# A minibinder against Trypanosoma glucosamine 6-phosphate N-acetyltransferase

The binder covered a patch of helix and adjoining loop on glucosamine 6-phosphate N-acetyltransferase from Trypanosoma, where hydrophobic side chains lay among polar and charged ones. All structures and outcomes here came from computational prediction, and none from an assay.

Target sequence: MPFVVRSSQDKGSALFRDAVSIRMRVFVQEQGVPVSIEQDDHNPSDIHFVLYEEDDPQQQQQHQQQRKSYPVGAARLRVVKHCGIHAYDAPVAKVERVCVLKPYRGKQCGVLLMRAVEKYAREKMGVSKLVLHSQTSVKNFYKNLGYYETSGEFIKADILHLTMSNM

Starting binder sequence: RNFISDEEIKELFKLLENIKFKEAYEEIKKLSKDQREELIEYAKSDPWYYPIFEIIFEQIEKEQ

The two are predicted to dock like this:
């Protein structure tokens, strides 16, 4: 099944509904993050990304059959001048809420999401420096993508995190 | 035993339609256990609303 990443700033979009639904399943249901902490989409400048698993192309040729795009991963991107205690001379892009549904882990889905976010930041925002707060348990995923640790550990929503950057 | 009204159900569904899950969580916390059971039975056949209500209910139960 082919995968595709789509993005939108529009919080009225089906994409945004898909993104928050995946975040509810991964962060709230699976990880136990309080809904009040997880649901914080108040910034209209945020860009939301969803990784979709697409239907078989042969099935898409049938006009009467509904094409189904199955949302399986999400991420959020915003421009910041600060991340933790770090202040930046120029704006950087912060990646947040990176998640993949459990059955789709180990299938390079996180890589596809991160590459699409990086491309968007570079091409649409003119920003090559990305920063993020990684859960400590998954820091090696980001290290394999060229990110490195820029802080010590800290607790967020009762989970250990650290700040990472690609440059 | 207090039943949940149709108006309360409509208001909760409107919150979910507008992706106001935090607000829905706070309103659902105010319901009794019986009212929450009634709400989930009402939503049970809806493939979008039911999973969201279930997640919210699970979190409320863990907090208690």
């Amino acid at each position: 099944m082919p995968f595709v990443v789509r993005s939108s700033q529009d919080k009225g979009s089906a994409l945004f509904r898909d993104a928050v639904s995946i975040r509810m399943r991964v962060f709230v249901q699976e990880q136990g993050v309080p809904v009040s902490i997880e649901q914080d989409d108040h910034n209209p400048s945020d860009i939301h990304f969803v990784l979709y698993e697409e239907d078989d192309p042969q099935q898409q040729q049938q006009h009467q059959q509904q094409r189904k795009s199955y949302p399986v991963g999400a991420a959020r991107l915003r421009v910041v001048k600060h991340c933790g205690i770090h202040a930046y001379d120029a704006p950087v892009a912060k990646v947040e809420r990176v998640c993949v549904l459990k059955p789709y882990r180990g299938k390079q889905c996180g890589v596809l999401l991160m590459r699409a976010v990086e491309k968007y930041a570079r091409e649409k925002m003119g920003v090559s420096k990305l920063v993020l707060h990684s859960q400590t348990s998954v820091k090696n995923f980001y290290k394999n993508l060229g990110y490195y640790e820029t802080s010590g550990e800290f607790i967020k929503a009762d989970i250990l995190h650290l700040t990472m950057s690609n440059m | 035993r207090n039943f949940i009204s149709d108006e309360e159900i409509k208001e909760l569904f409107k919150l979910l339609e507008n992706i106001k899950f935090k607000e829905a969580y706070e309103e659902i916390k105010k319901l009794s256990k019986d009212q929450r059971e009634e709400l989930i039975e009402y939503a049970k056949s809806d493939p979008w609303y039911y999973p969201i209500f279930e997640i919210i209910f699970e979190q409320i139960e863990k907090e208690q």

The 64-residue binder reached this surface mainly through helix 2, helix 4 and the loop after helix 1. Each variant was compared with its parent, the best design up to that point. Edits always refer to the binder.

## The surface around target Met24 and Val35

Phe21Leu changed a helix 2 residue that packed against target Val20, Met24 and Gln39. The edit was predicted to strengthen binding, and this variant became the parent. Leucine touched the same residues, so the contact pattern did not explain the gain. A smaller, more flexible hydrophobic side chain may simply have fitted better than the ring.

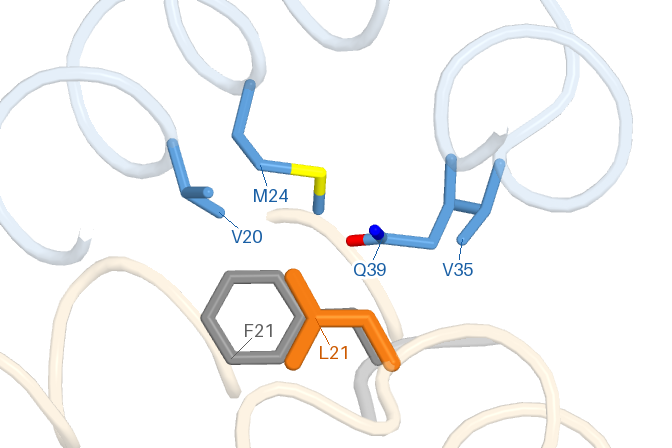
Phe21Leu beside target Val20, Met24, Val35 and Gln39, with the old side chain gray, the new one orange and target residues blue. Each close-up shows one of several predicted models, with close polar atoms joined by dashes; some don't hold up in repeat predictions, and the text doesn't count them.

Leu21Lys put a charge at the same position, facing target Val20, Met24 and Gln39. The predicted effect was strongly negative, and no reliable bound arrangement emerged. Burying an amino group against valine and methionine probably cost hydration that nothing repaid.

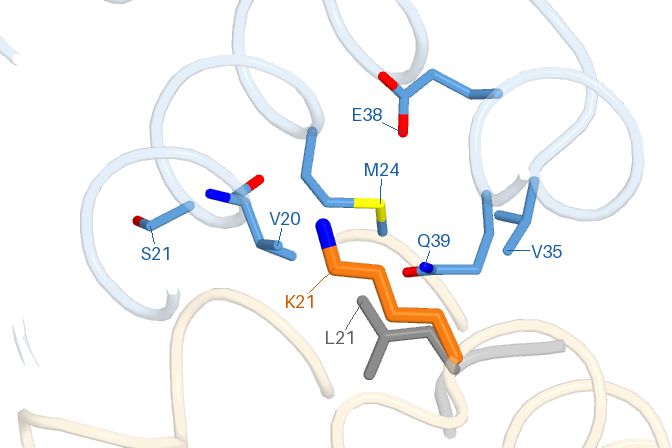
Leu21Lys laid onto the parent's pose, near target Val20, Met24, Val35 and Gln39.

Trp48Phe + Ile52Val shortened two helix 4 side chains. The tryptophan had packed against target Arg17 and hydrogen-bonded to its backbone, while the isoleucine had touched target Met24. Predicted binding weakened greatly, and the binder's placement became uncertain. Losing the indole NH and some hydrophobic bulk could both have contributed.

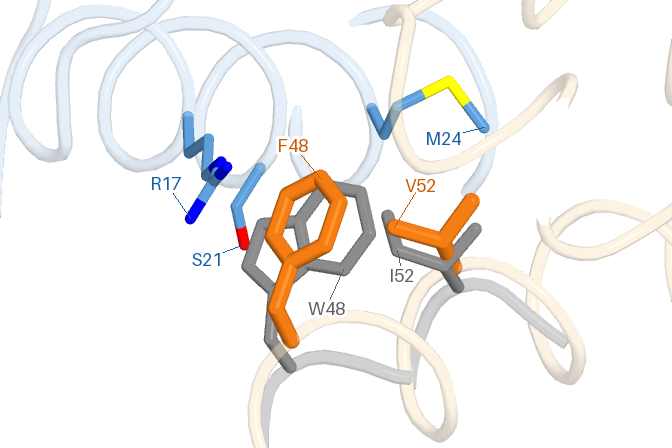
Trp48Phe + Ile52Val with target Arg17, Ser21 and Met24.

Gln59Tyr replaced a helix 4 residue that hydrogen-bonded to the backbone of target Val33 and Val35 and rested against Pro34. It was predicted to weaken binding severely, leaving no dependable model of the complex. Glutamine's amide can both donate and accept hydrogen bonds along an exposed backbone, in a geometry that a bulky phenol probably could not reproduce.

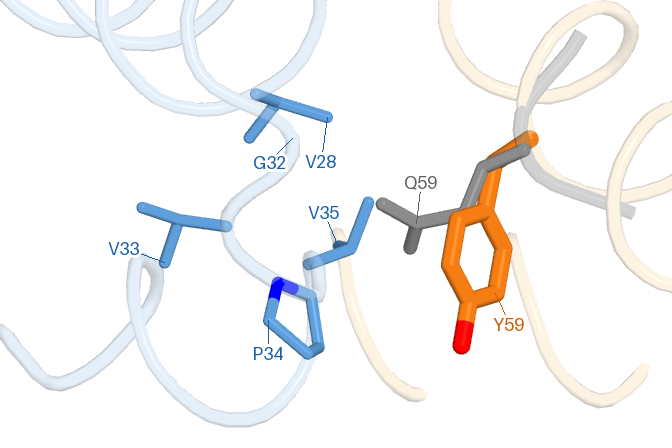
Gln59Tyr laid onto the parent's pose, beside target Val33, Pro34 and Val35.

## The edge near target Arg17

Asn18Lys altered a helix 1 residue with no stable target contact. The predicted effect was neutral, and the parent was retained. Lysine also made no lasting contact, consistent with a position exposed to solvent.

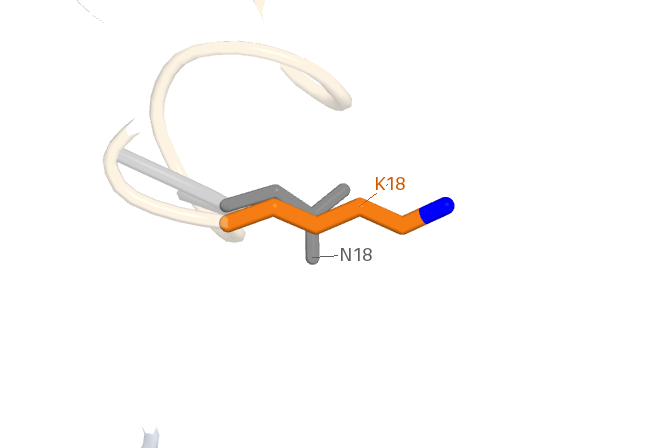
Asn18Lys, with no target residue near enough to be drawn.

Glu17Asp + Lys20Asn changed a residue in helix 1 and another in the following loop, neither in steady contact with the target. The pair was predicted to strengthen binding greatly and was carried forward. Binder Asp17 formed a salt bridge with target Arg17, while Asn20 still had no regular partner. Elsewhere, binder Trp48 gained contact with target Val20 but lost its backbone hydrogen bond, and binder Leu21 lost contact with that valine. The shorter acid may have placed its charge better, although the two edits were not tested separately.

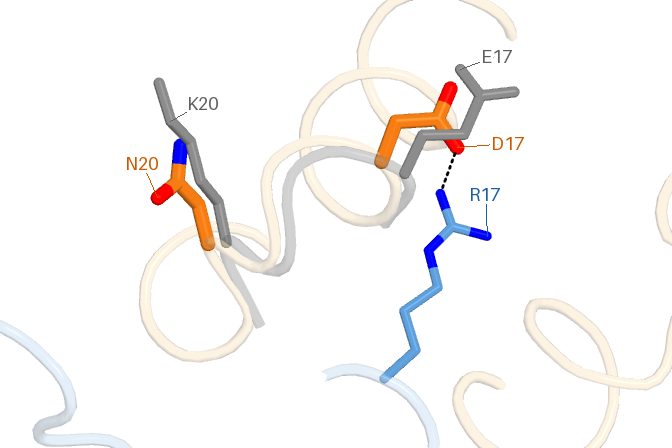
Glu17Asp + Lys20Asn with target Arg17.

Trp48Phe was next made alone, in a parent whose tryptophan lay against target Arg17 and Val20. The predicted effect was negative. Phenylalanine kept the Arg17 contact but no longer reached Val20, and binder Ile19 also lost its contact with Arg17. Since the parent already lacked the indole's hydrogen bond, the smaller ring area was the likelier cause.

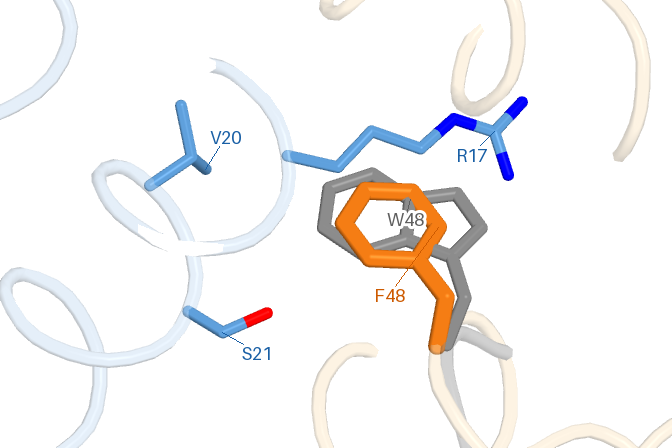
Trp48Phe with target Arg17, Val20 and Ser21.

## The rim and the central packing

Lys22Ile + Glu58Gln removed two charges. The lysine, in helix 2, had touched target Ser36, and the glutamate, in helix 4, had hydrogen-bonded to target Gln29. This variant was predicted to strengthen binding and became the new parent. Ile22 packed against both Ser36 and target Gln39, and Gln58 preserved the hydrogen bond. Broader packing and an easier desolvation of neutral groups were both plausible, and neither edit could be credited alone.

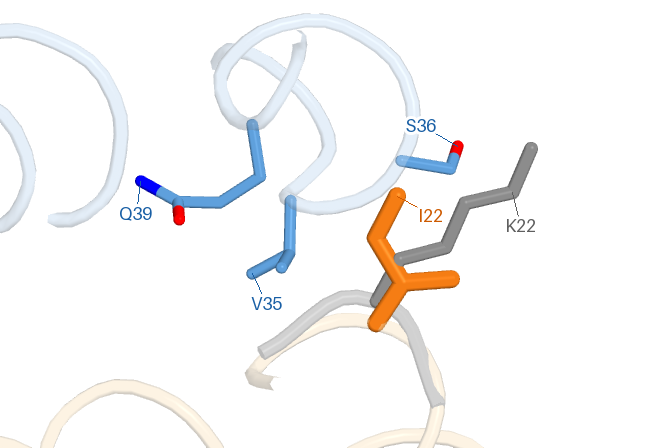
Lys22Ile beside target Val35, Ser36 and Gln39.

Ile19Gly + Lys62Asp removed a loop side chain that packed against target Phe16, Arg17 and Val20, and reversed a helix 4 charge that only grazed target Gln29. Predicted binding fell sharply, with no trustworthy pose. Glycine probably left a hydrophobic gap and loosened the loop, though the new acid may have added to the loss.

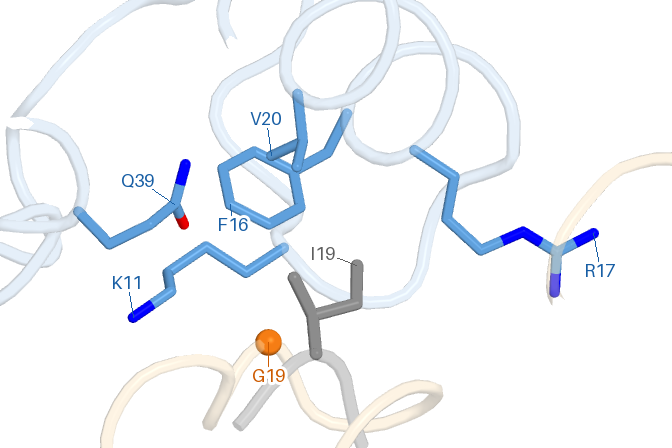
Ile19Gly near target Phe16, Arg17 and Val20.

Ile22Lys + Tyr49Phe restored the lysine in place of an isoleucine touching target Ser36 and Gln39, and removed the hydroxyl from a helix 4 tyrosine with no steady target contact. The predicted effect was strongly negative, and the complex could not be modelled with confidence. Earlier parents had tolerated Lys22, which cast some suspicion on Tyr49Phe without isolating it.

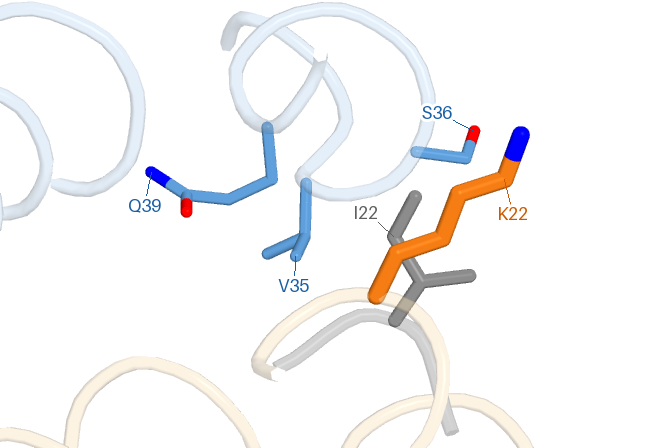
Ile22Lys with target Val35, Ser36 and Gln39.

Trp48Phe was made again in the current parent, where the indole covered target Arg17, Val20 and Ser21. This time it was predicted to weaken binding greatly. Phenylalanine retained only the Arg17 contact. The larger penalty fitted the idea that tryptophan now covered more surface, leaving more to lose.

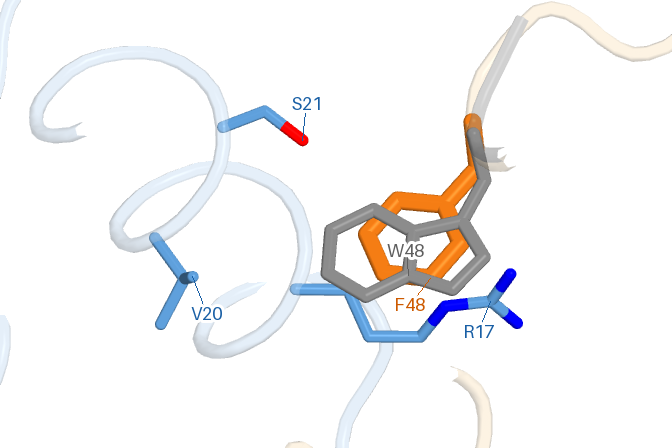
Trp48Phe in the newer parent, with target Arg17, Val20 and Ser21.

Leu21Lys was also repeated, with the leucine now packed against target Met24 and Gln39. The predicted effect was again strongly negative, and the binder found no well-defined position. The edits accumulated nearby had apparently made this site no more hospitable to a charge.

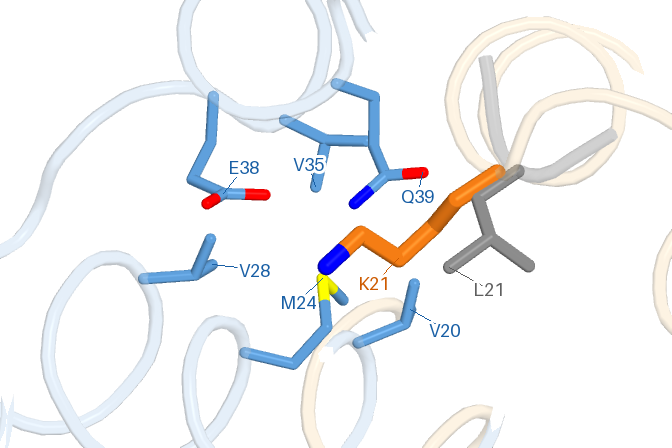
Leu21Lys laid onto the newer parent's pose, near target Val20, Met24, Val35 and Gln39.

Tyr25Asp replaced a helix 2 ring that rested on target Val35. It was predicted to weaken binding by a wide margin. Aspartate still touched the valine, but binder Gln59 lost its packing against target Pro34. A short, charged side chain was probably a poor cover for valine, and the neighbouring contact may have depended on the ring's support.

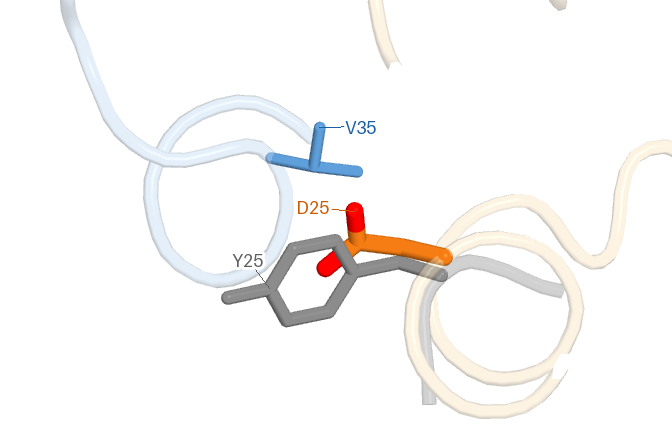
Tyr25Asp beside target Val35.

## Helix 4 and the binder's tail

Gln58Arg changed the residue that hydrogen-bonded to target Gln29. The predicted effect was negative, and arginine made no persistent target contact. Glutamate and glutamine, which had both formed the bond, share a similar length and an acceptor oxygen. Arginine is longer and its side chain only donates hydrogen bonds, which may explain the loss.

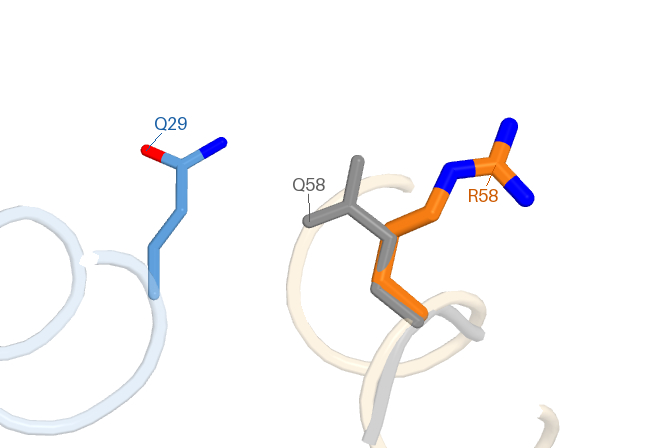
Gln58Arg beside target Gln29.

Tyr49Phe + Gln64Glu altered the helix 4 tyrosine and the C-terminal residue, neither of which steadily touched the target. Predicted binding weakened greatly. The new residues made no steady contact either, and binder Asp17 even gained a backbone hydrogen bond to target Arg17, so the contacts did not account for the result. Both variants containing Tyr49Phe fared badly, suggesting a possible structural role for the hydroxyl, but each carried a second edit.

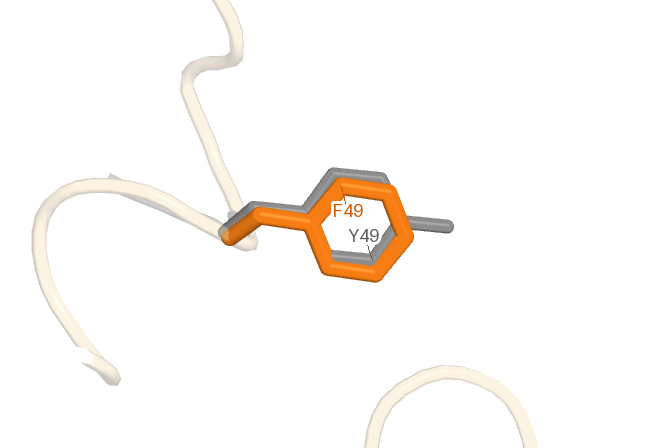
Tyr49Phe, with no target residue close enough to appear.

## Along the target helix from Phe16 to Gln29

Asp17Gly + Ile19Leu removed the salt bridge to target Arg17 and reshaped the side chain lying against target Phe16, Arg17 and Val20. The predicted effect was strongly negative, with no convincing bound structure. The missing charge, glycine's flexibility and leucine's different branching were all possible causes.

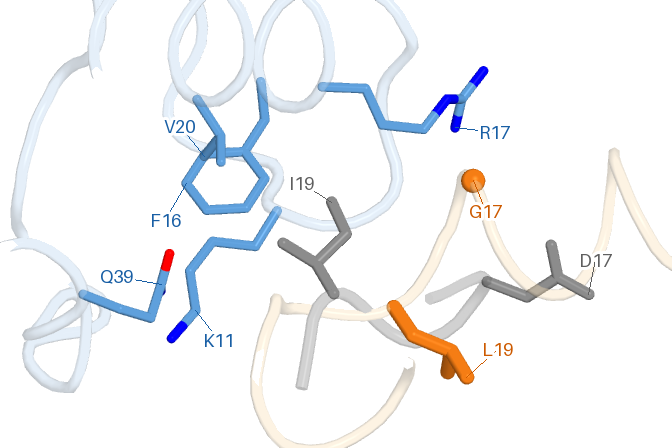
Asp17Gly + Ile19Leu near target Phe16, Arg17 and Val20.

Asp17Pro + Ile55Leu replaced the same acid along with a helix 4 residue nestled among target Met24, Arg25, Val28 and Gln29. The pair was predicted to weaken binding severely, and the docking became unreliable. Proline cannot form the salt bridge and may have distorted the end of helix 1, so leucine's own suitability remained unknown.

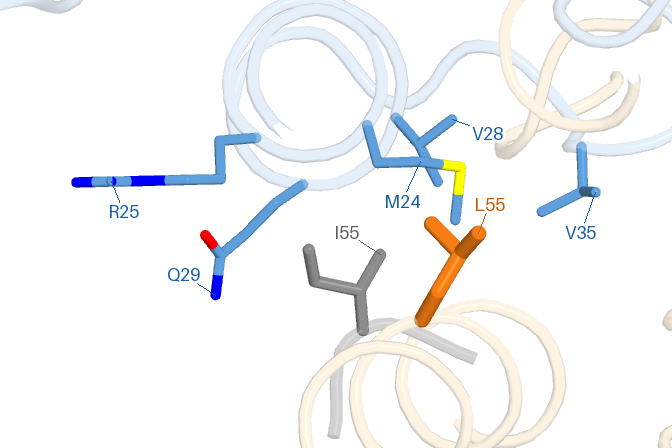
Ile55Leu laid onto the parent's pose, with target Met24, Arg25, Val28 and Gln29.

Ile55Ser + Gln59Ile made that packing residue small and polar, while placing a hydrocarbon where glutamine had bonded to the backbone of target Val33 and Val35. The predicted effect was strongly negative, and no pose was well supported. Serine probably left the hydrophobic surface underfilled, and isoleucine's side chain could not hydrogen-bond. Either change might have been enough.

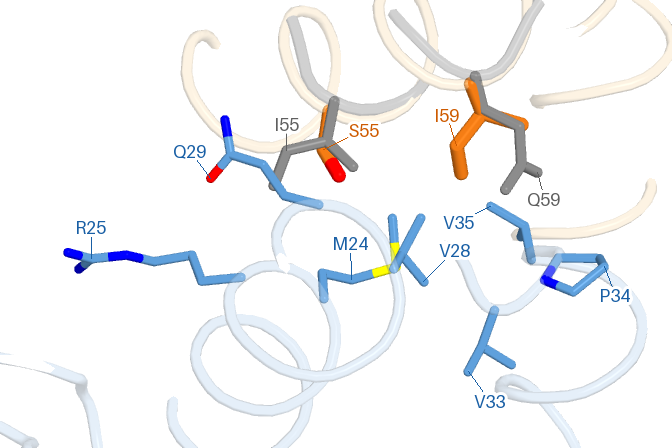
Ile55Ser + Gln59Ile laid onto the parent's pose, near target Met24, Val28, Val33, Pro34 and Val35.

Asp17Val + Ile52Leu exchanged the partner of target Arg17 for a hydrophobic residue and altered the branching of a side chain on target Met24. Predicted binding dropped steeply, and the binding mode was unresolved. Every variant that removed Asp17 shared this outcome, consistent with a valuable salt bridge, although each also changed a packing isoleucine.

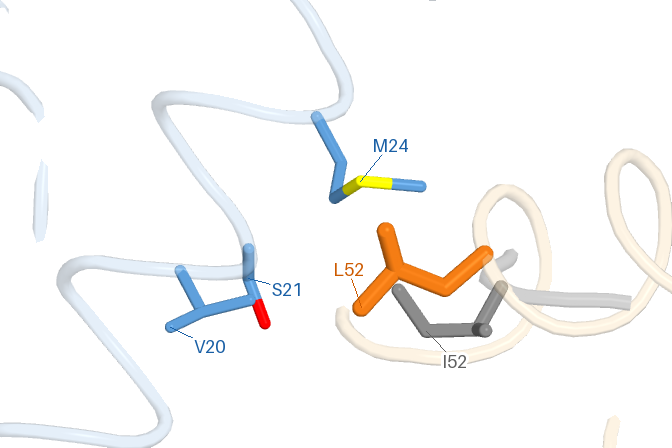
Ile52Leu with target Val20, Ser21 and Met24.

## What this surface asks of a binder

The best design carried Phe21Leu, Glu17Asp + Lys20Asn and Lys22Ile + Glu58Gln. Its interface was modelled with confidence, and it was predicted to bind far more strongly than the starting design.

Final binder sequence: RNFISDEEIKELFKLLDNINLIEAYEEIKKLSKDQREELIEYAKSDPWYYPIFEIIFQQIEKEQ

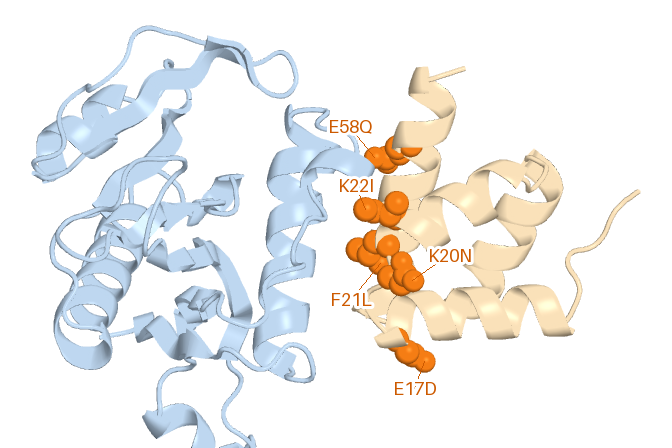
The final complex, with the target pale blue, the binder pale orange and side chains that differ from the start as orange spheres.

The predictions favored a hydrophobic centre. Binder Leu21, Ile52 and Ile55 surrounded target Met24, with Ile19 against target Phe16 and Val20. Leucine was preferred to phenylalanine at position 21, whereas large aromatics suited the flanks: binder Trp48 across target Arg17, Val20 and Ser21, and binder Tyr25 on target Val35.

Around this centre, the predictions favored polar groups of suitable reach: binder Asp17 for target Arg17, Gln58 for target Gln29, and Gln59 for the backbone of target Val33 and Val35. Binder Ile22 extended the packing to target Ser36 and Gln39. The evidence for Asp17 and for keeping the isoleucines came only from paired edits.

The changes most clearly disfavored were lysine at binder position 21, aspartate at 25, a smaller ring at 48, arginine at 58 and tyrosine at 59. Binder Tyr49 was also best left in place, on less direct evidence, even though it made no steady contact with the target.